# Tuning a nanobody against Listeria accessory gene regulator protein A

The target, accessory gene regulator protein A from Listeria: MNIFLIEDDFLHREFIENGILTSTQKLGIISEMHTISNIPAFIEQLEKVPVMDNDIYFLDIDLKEILSGIDIAELIRRKNPHCYLYFITAFENKGIEIINRQILPSGYLTKNPDNLDSISEQLLSTFKTIQEKEMQKALTGDIVLKNGSERVFLRKKDIVFIQTLKGSKNYSEINCKNRSLFVRYPISVLKELFEETNFYTNLKSFIINTNEITLIDRKLGIIHFDYGYELYASKKIIDKLLKHLNS

The starting nanobody: AVQLQASGGGFVQPGGSLRLSCAASGFTRSRYAIGWFRQAPGKEREFVSYIGTGDGTTYYEDSVKGRFTISRDNSKNTVYLQMNSLRAEDTATYYCAAGLVSDTDDKSYDYWGQGTQVTVSS

This is the structural model for those sequences.
């Protein structure tokens, strides 16, 4: 999961960031933390990279910027109606505007300027709720992997391709639309999760989401995807893939 | 509907040059392949060159390598085939074709343009 924190106060940011890290560690959630300090650059990036359903945004409403936290939330919700979106605020006085702008937040967290430690219990409760929702999605066909004492939460639609990690037969690289992950699973074990899907699994070292292929260069052995991914493959592999795509 | 228009053919002496154009329209995806093929009277259609749009990868048949150059102008949705040092054996109708797959096999291409005639005459 990617976690984004948009908070311009340095002290508040530190407490919230530490609360997030503590919560994900206690619950064994595999995540990547993105603390946003350059809001214009974040907005530009938001237009270029997809927002995933299991991406998590923590937004301060009262940003000292031209755009408010509510404005940013509207931009995020325009990109993905399903992602986790939480407001962090000292006061809850924007509820009618948030409803009328159809932001549909996942929740609100209250920060107390006189006791910033109070956010930690709210963050832990928030991540417990997220974990329960992601576990329920796994019961309906999404993916949960154990990676040591930690859990990796994935949606099949967010995966572009999976390959064996070079030099480590017990590890696989899962290449998603906005990140890559290394998991301690042989690729042969992972293939079972993709039966009766659009993923092509009849390759020794690859699992390919055929919906994400944009161009195949058969002569040079290149499978092109969006999101900056290219997969180099032998002519034999390409020919097997093309035979499958034409069936 | 995808449409391809090949143009720029004509008559030229051996050693001369021509530039063919393939104008594409109606594509909804940002990446696709354009291939050039040619067919002389009484001969089978043969591969000349291809380019992947968006990634810029190119490939040439051995007999034209070093003499022909394929390129694109993304602002005009046009692919060009610059043909230099033309020979009598280059005389053919030239076709451009498009698809998901960059390949030397003409069956890999889903859409075909009208041909343009190239005649190299001593």
């Amino acid at each position: 999961m990617n976690i984004f924190l948009i908070e311009d106060d340095f002290l508040h940011r530190e407490f919230i960031e530490n609360g997030i890290l503590t919560s994900t560690q206690k619950l064994g959630i595999i995540s990547e933390m993105h603390t946003i300090s350059n809001i214009p650059a974040f907005i530009e990036q938001l237009e270029k990279v997809p927002v995933m359903d299991n991406d998590i945004y923590f937004l301060d409403i009262d940003l000292k910027e031209i755009l408010s936290g509510i404005d940013i939330a509207e931009l995020i919700r325009r990109k993905n109606p399903h992602c986790y979106l939480y407001f962090i605020t000292a006061f809850e006085n924007k509820g009618i505007e948030i409803i009328n702008r159809q932001i549909l937040p996942s929740g609100y967290l209250t920060k107390n300027p006189d006791n910033l430690d109070s956010i930690s219990e709210q963050l832990l409760s928030t991540f417990k709720t997220i974990q329960e929702k992601e576990m329920q999605k796994a019961l309906t066909g999404d993916i949960v992997l154990k990676n040591g004492s930690e859990r990796v939460f994935l949606r099949k639609k967010d995966i572009v391709f999976i390959q064996t990690l070079k030099g480590s037969k017990n590890y696989s690289e899962i290449n998603c639309k906005n990140r890559s992950l290394f998991v301690r699973y042989p690729i042969s074990v992972l293939k079972e999760l993709f039966e009766e899907t659009n993923f092509y699994t009849n390759l020794k070292s690859f699992i390919i989401n055929t919906n994400e292929i944009t161009l195949i260069d058969r002569k040079l052995g290149i499978i092109h995807f969006d999101y900056g991914y290219e997969l180099y493959a032998s002519k034999k592999i390409i020919d097997k893939l093309l035979k499958h795509l034409n069936s | 509907a995808v449409q391809l228009q090949a143009s720029g053919g004509g008559f030229v002496q051996p050693g001369g040059s021509l530039r063919l154009s393939c104008a594409a329209s109606g594509f909804t995806r940002s990446r696709y392949a354009i291939g050039w093929f040619r067919q002389a009277p009484g001969k089978e259609r043969e591969f000349v060159s291809y380019i992947g749009t968006g990634d810029g990868t190119t490939y040439y048949e051995d007999s034209v390598k070093g003499r022909f150059t394929i390129s694109r102008d993304n602002s005009k949705n046009t692919v060009y085939l610059q043909m230099n040092s033309l020979r009598a054996e280059d005389t053919a109708t030239y076709y451009c074709a498009a698809g998901l797959v960059s390949d030397t096999d003409d069956k890999s291409y889903d859409y075909w343009g009208q041909g343009t005639q190239v005649t190299v005459s001593s």

Numbering is sequential along each chain rather than by an antibody scheme. The binder has 122 residues, so every residue numbered above 200 belongs to the target.

The site centers on a target strand, T214 to D217, and the following loop, R218 to L220. Strand residues H224 to D226 and E230 lie nearby, as do helical D239 and L242. The binder's CDR3 pairs with the target backbone at I216 and R218, CDR2 meets D217, K219, L220 and H224, and CDR1 reaches T214 and F225.

Each round tests a variant of the current lead, the best design so far. All structures and binding effects here are computed, not measured, and may be mistaken.

## Round 1: Y59R

Y59R, in CDR2, is predicted to be deleterious. The tyrosine rests against target K219 and L220, whereas the arginine variant cannot be placed reliably on the target. Trading a flat ring for a positive charge beside a lysine probably costs packing and adds repulsion. Y59 stays.

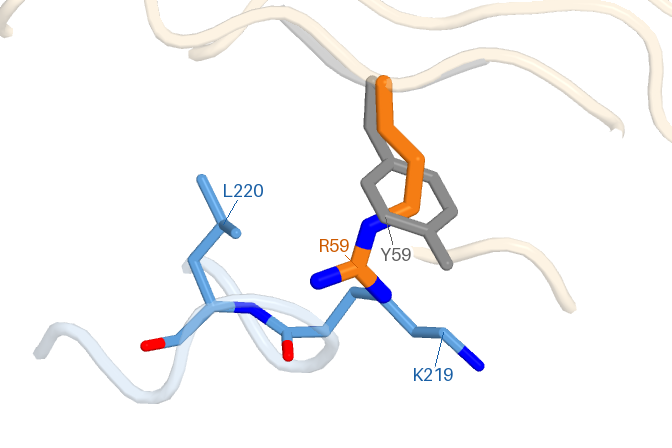
Y59R laid onto the earlier pose, with the old side chain gray, the new one orange, and target K219 and L220 blue. Throughout, dashed lines are the polar contacts of just the one model drawn; only those that persist from model to model count as bonds in the text.

## Round 2: S108Y

S108Y, in CDR3, is computed to be strongly favorable. The serine has no consistent partner, but the tyrosine lies against target R218 and hydrogen-bonds to it. Binder D103 also gains a hydrogen bond to the K219 backbone. The larger side chain seems to span a gap, offering the arginine both a flat surface and a polar group. This variant becomes the current lead.

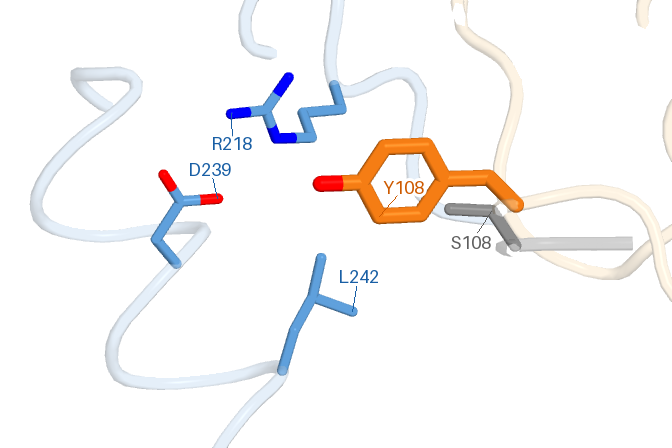
S108Y with target R218, D239 and L242.

## Round 3: Y32L and Y108E

Together, Y32L in CDR1 and Y108E in CDR3 give a much poorer predicted binder. In the lead, Y32 only grazes target L215, while Y108 engages R218. The variant has no trustworthy binding mode, even though glutamate could in principle pair with arginine. Losing the ring at 108 is a plausible cause, but the changes cannot be separated, and neither is kept.

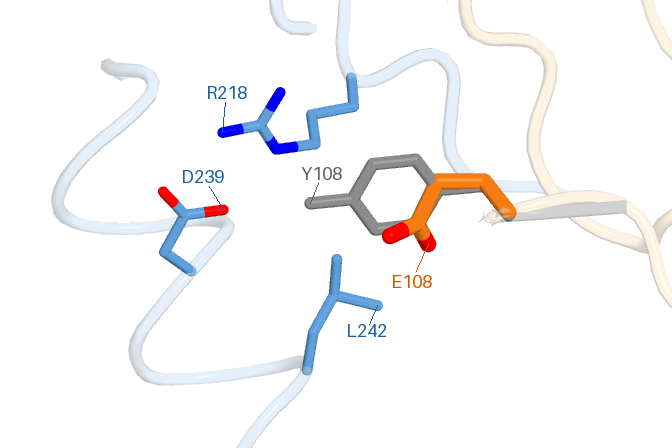
Y108E overlaid on the earlier pose, near target R218, D239 and L242.

## Round 4: S102E

With S102E in CDR3, the design is far inferior by the score. S102 sits against target D217, and its backbone hydrogen-bonds to the backbones of I216 and R218. No dependable complex emerges with glutamate, which likely crowds this close pairing and brings a negative charge next to an aspartate. The lead keeps its serine.

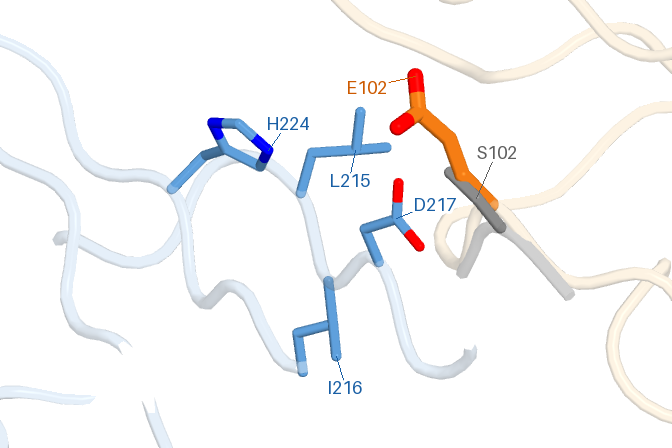
S102E with target L215, I216, D217 and H224.

## Round 5: Y50K

The CDR2 change Y50K is predicted to be highly deleterious. Y50 hydrogen-bonds to target D217 and lies against both D217 and K219. Lysine might seem a good partner for the aspartate, yet the variant's placement is uncertain. A flexible cation probably cannot stand in for the ring and hydroxyl, especially so near K219. Y50 is retained.

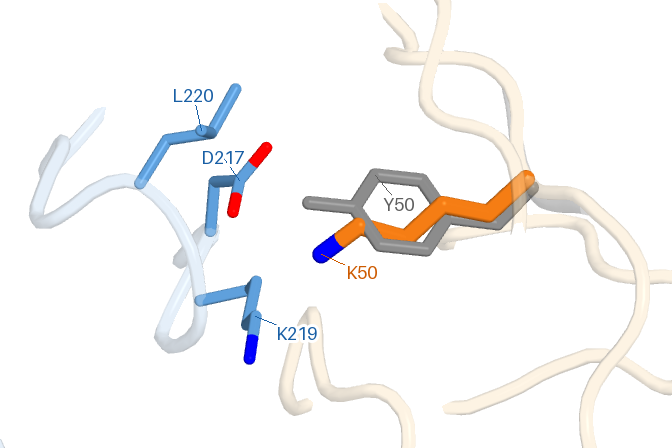
Y50K superimposed on the earlier pose, with target D217, K219 and L220.

## Round 6: R29S

R29S, in CDR1, yields a better predicted binder. The arginine's hydrogen bond to the backbone of target I213 disappears, and serine makes no lasting contact in its place. Binder A33 and T53 now touch L215. Meanwhile, binder R31 loses its packing with T214 and a salt bridge to D226, and D55 loses its hydrogen bond to H224.

The loops may settle differently around L215, but these contacts do not clearly explain the gain. R29S joins S108Y in the current lead.

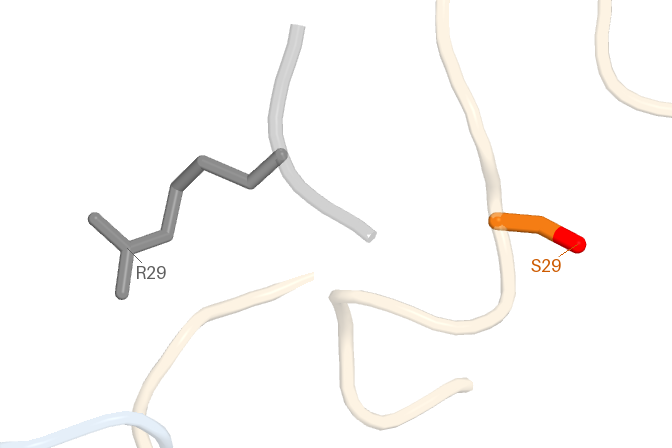
R29S with the old binder laid onto the new pose and no target residue near enough to draw.

## Round 7: Y50I and T53M

Pairing Y50I with T53M, both in CDR2, is computed to be very unfavorable. The lead uses Y50 against target D217 and K219, and T53 against L215, while the variant finds no convincing fit. Isoleucine cannot supply the tyrosine's hydrogen bond, and methionine may need more room than threonine. Either could be responsible, and both are dropped.

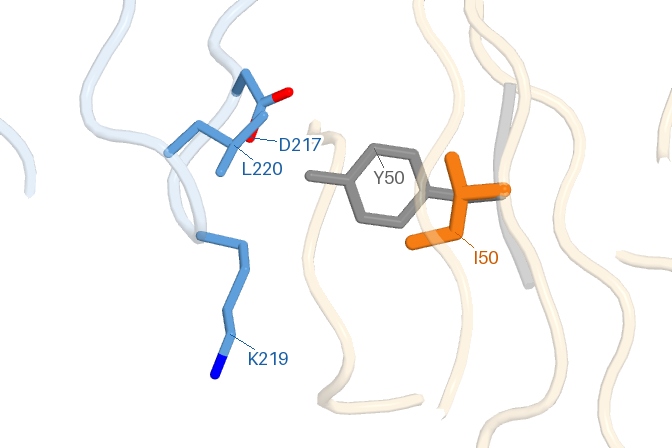
Y50I laid onto the earlier pose, beside target D217, K219 and L220.

## Round 8: S102K

S102K makes a far poorer predicted binder. In the current lead, S102 hydrogen-bonds to target D217 as well as pairing with the I216 and R218 backbone. With lysine, the complex cannot be modelled with confidence. Since glutamate and lysine both fare badly despite opposite charges, size is the likelier problem. The lead is unchanged.

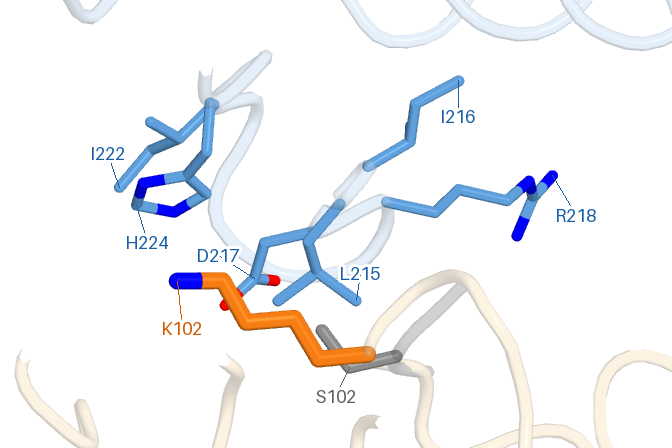
S102K overlaid on the earlier pose, with target L215 to R218, I222 and H224.

## Round 9: V101T and T104Y

The CDR3 pair V101T and T104Y is predicted to be severely deleterious. V101 contacts target L242 and T104 contacts K219 in the lead, but the variant has no well-defined position. Threonine puts a hydroxyl into a nonpolar contact, and tyrosine adds considerable bulk near K219. This round cannot tell which matters more, and neither carries forward.

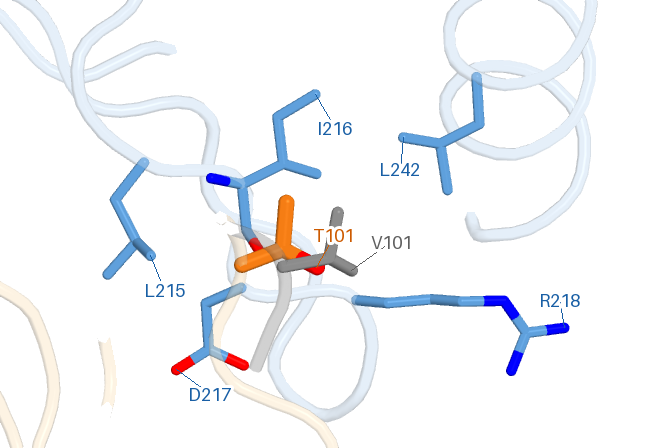
V101T placed on the earlier pose, with target L215 to R218 and L242.

## Round 10: G52I and S102A

A variant with G52I in CDR2 and S102A in CDR3 is superior by the score. Where glycine scarcely reaches target L215, isoleucine packs against both L215 and D217. A102 gives up the serine's hydrogen bond to D217 but still touches that residue, and its backbone bonding extends from I216 and R218 to K219. Binder R31 gains a hydrogen bond to T214 and packing with T214 and L215, while A33 and T53 lose contact with L215.

Isoleucine plausibly fills spare space while alanine stays small enough for close backbone pairing, though neither is tested alone. Both enter the current lead.

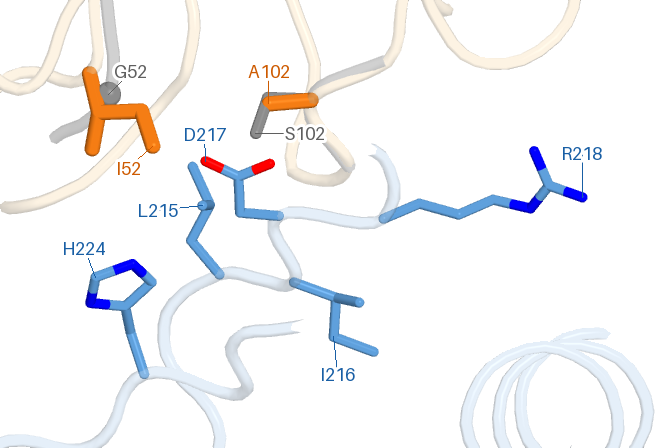
G52I and S102A with target L215 to R218 and H224.

## Round 11: Y108D

Y108D is computed to be unfavorable. Aspartate forms a salt bridge with target R218, replacing the tyrosine's packing and hydrogen bond. Elsewhere, binder S30 gains a hydrogen bond to D226, but R31 no longer packs against T214 and D103 loses its bond to the K219 backbone. Covering R218 with a ring appears to be worth more here than matching its charge, so Y108 remains.

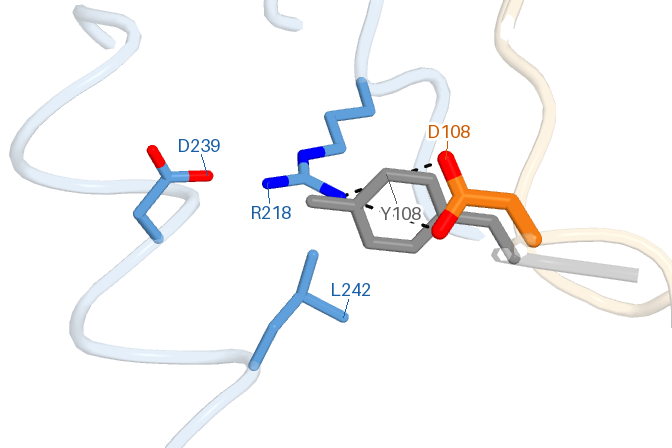
Y108D with target R218, D239 and L242.

## Round 12: D103T

D103T, in CDR3, leaves the design far inferior by the score. D103 lies against target R218, forms a salt bridge with it and hydrogen-bonds to the K219 backbone. The threonine variant yields no reliable arrangement. A neutral, branched side chain cannot make the salt bridge and may not reach that backbone either. D103 is kept.

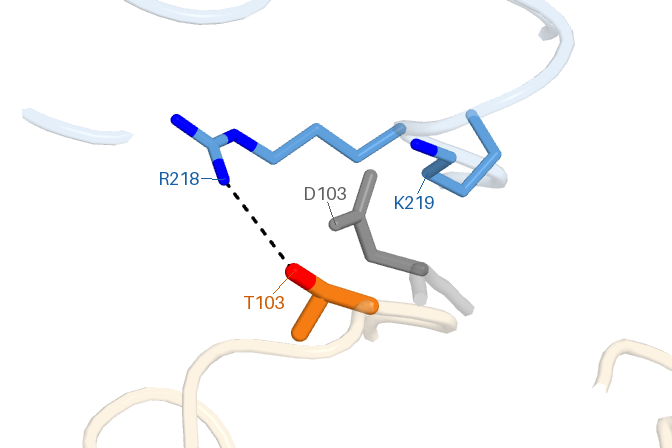
D103T with target R218 and K219.

## Round 13: Y50W

Y50W is computed to be strongly unfavorable. The tyrosine's contacts with target D217 and K219 give way to an uncertain binding mode. Tryptophan is aromatic too, but it is larger and lacks the hydroxyl. Taken with the lysine and isoleucine variants, this suggests that the site suits tyrosine's particular shape and hydrogen bond. The lead stands.

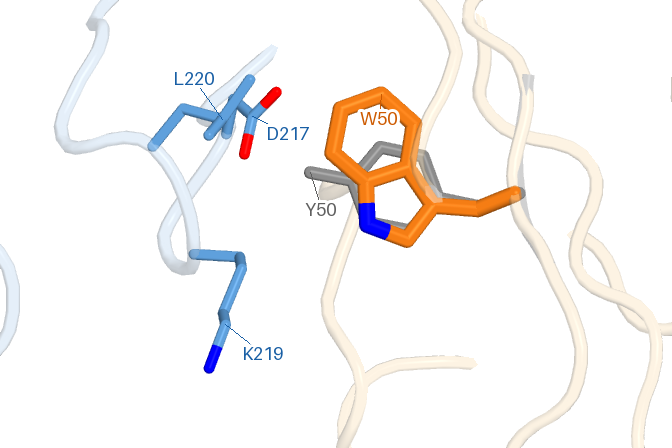
Y50W superimposed on the earlier pose, with target D217, K219 and L220.

## Round 14: R31M and A102Q

Combining R31M in CDR1 with A102Q in CDR3 produces a much poorer predicted binder. R31 touches target T214, L215 and H224, and hydrogen-bonds to T214 and the F225 backbone, while A102 takes part in the backbone pairing. The variant cannot be positioned with any certainty. Methionine lacks arginine's hydrogen-bond donors, and glutamine again adds length at 102, so both may contribute. Neither is adopted.

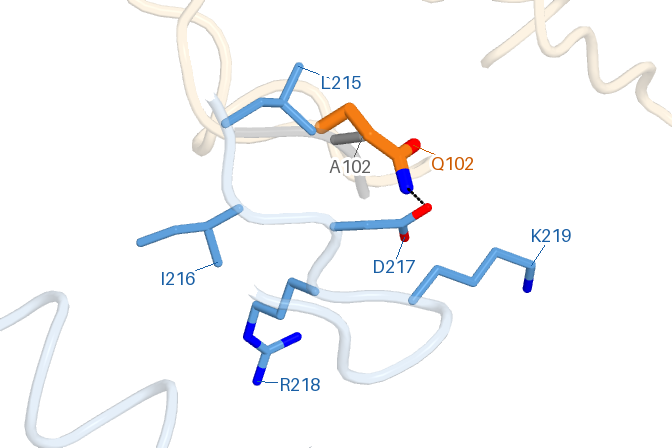
A102Q with target L215 to K219.

## Round 15: Y59D

Y59D is predicted to be deleterious. Aspartate makes a salt bridge to target K219 but gives up the ring's packing against K219 and L220. Binder S30 gains a hydrogen bond to D226, and D103 loses its bond to the K219 backbone. With both charges now tried at 59, the tyrosine's broad surface looks like the important feature, and it stays.

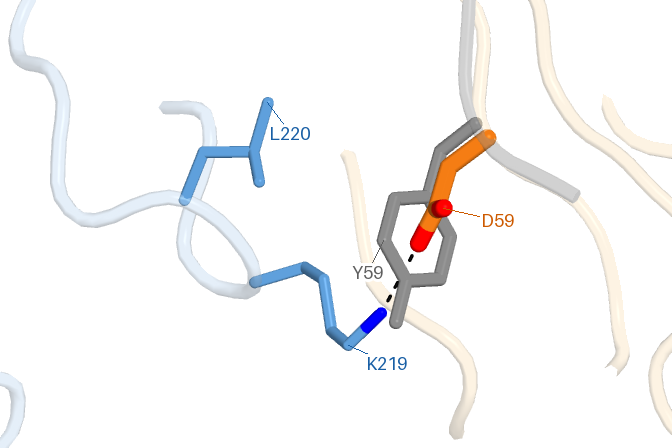
Y59D with target K219 and L220.

## Round 16: I52R

The I52R variant is inferior by the score. Arginine preserves the packing against target L215 and D217, adds a salt bridge to D217, and both touches and hydrogen-bonds to H224. However, binder R31 loses its hydrogen bond to T214 and its packing with L215 and H224. The new arginine may displace R31, and partly burying a charge can be costly. I52 is retained.

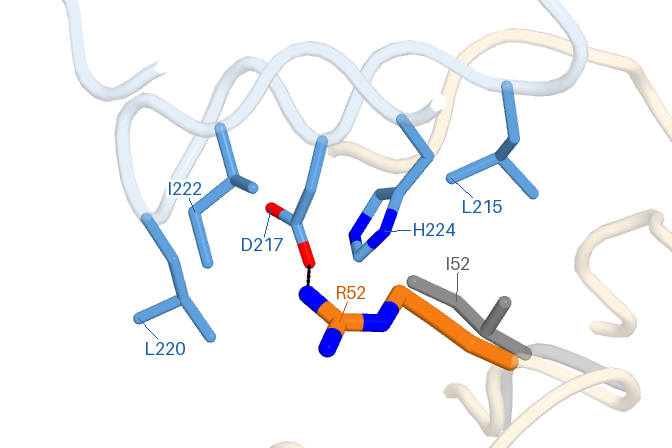
I52R with target L215, D217, L220, I222 and H224.

## The final design and what the target favors

The best design overall comes from round 10 and carries R29S, G52I, S102A and S108Y. It is a far better predicted binder than the start, and its interface is modelled with confidence.

Final sequence: AVQLQASGGGFVQPGGSLRLSCAASGFTSSRYAIGWFRQAPGKEREFVSYIITGDGTTYYEDSVKGRFTISRDNSKNTVYLQMNSLRAEDTATYYCAAGLVADTDDKYYDYWGQGTQVTVSS

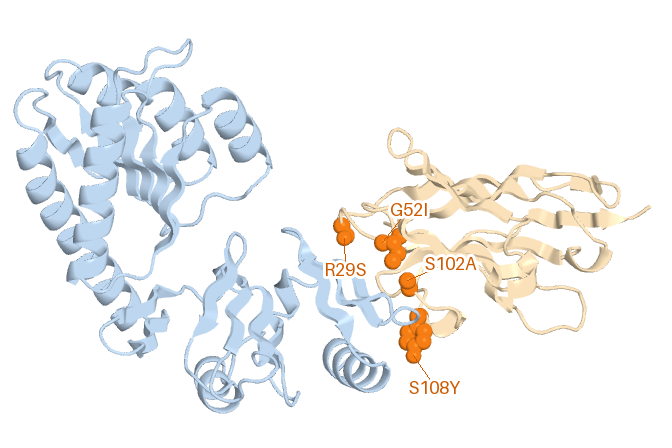
The final complex, with the target pale blue, the binder pale orange and side chains that differ from the start as orange spheres.

The predictions favor a CDR3 that pairs backbone to backbone with target I216, R218 and K219 through binder L100 and a small residue at 102, alanine or serine. Beside it, nonpolar V101 meets L242. Target R218 is best served by an aspartate at 103 together with a tyrosine at 108, the change with the clearest large benefit.

In CDR2, they favor tyrosines at 50 and 59 to cover target D217, K219 and L220, and isoleucine over arginine at 52, against L215. In CDR1, serine is preferred to arginine at 29, while R31 spans T214, H224 and F225, although its contribution is never isolated.

The changes to avoid, by these predictions, are long side chains at 102, loss of the aspartate at 103, a bulkier ring at 50, and charged replacements for the tyrosines at 50, 59 and 108. New salt bridges from 52, 59 and 108 each come with poorer predicted binding, so at this site a matching charge does not appear to repay the contacts it displaces.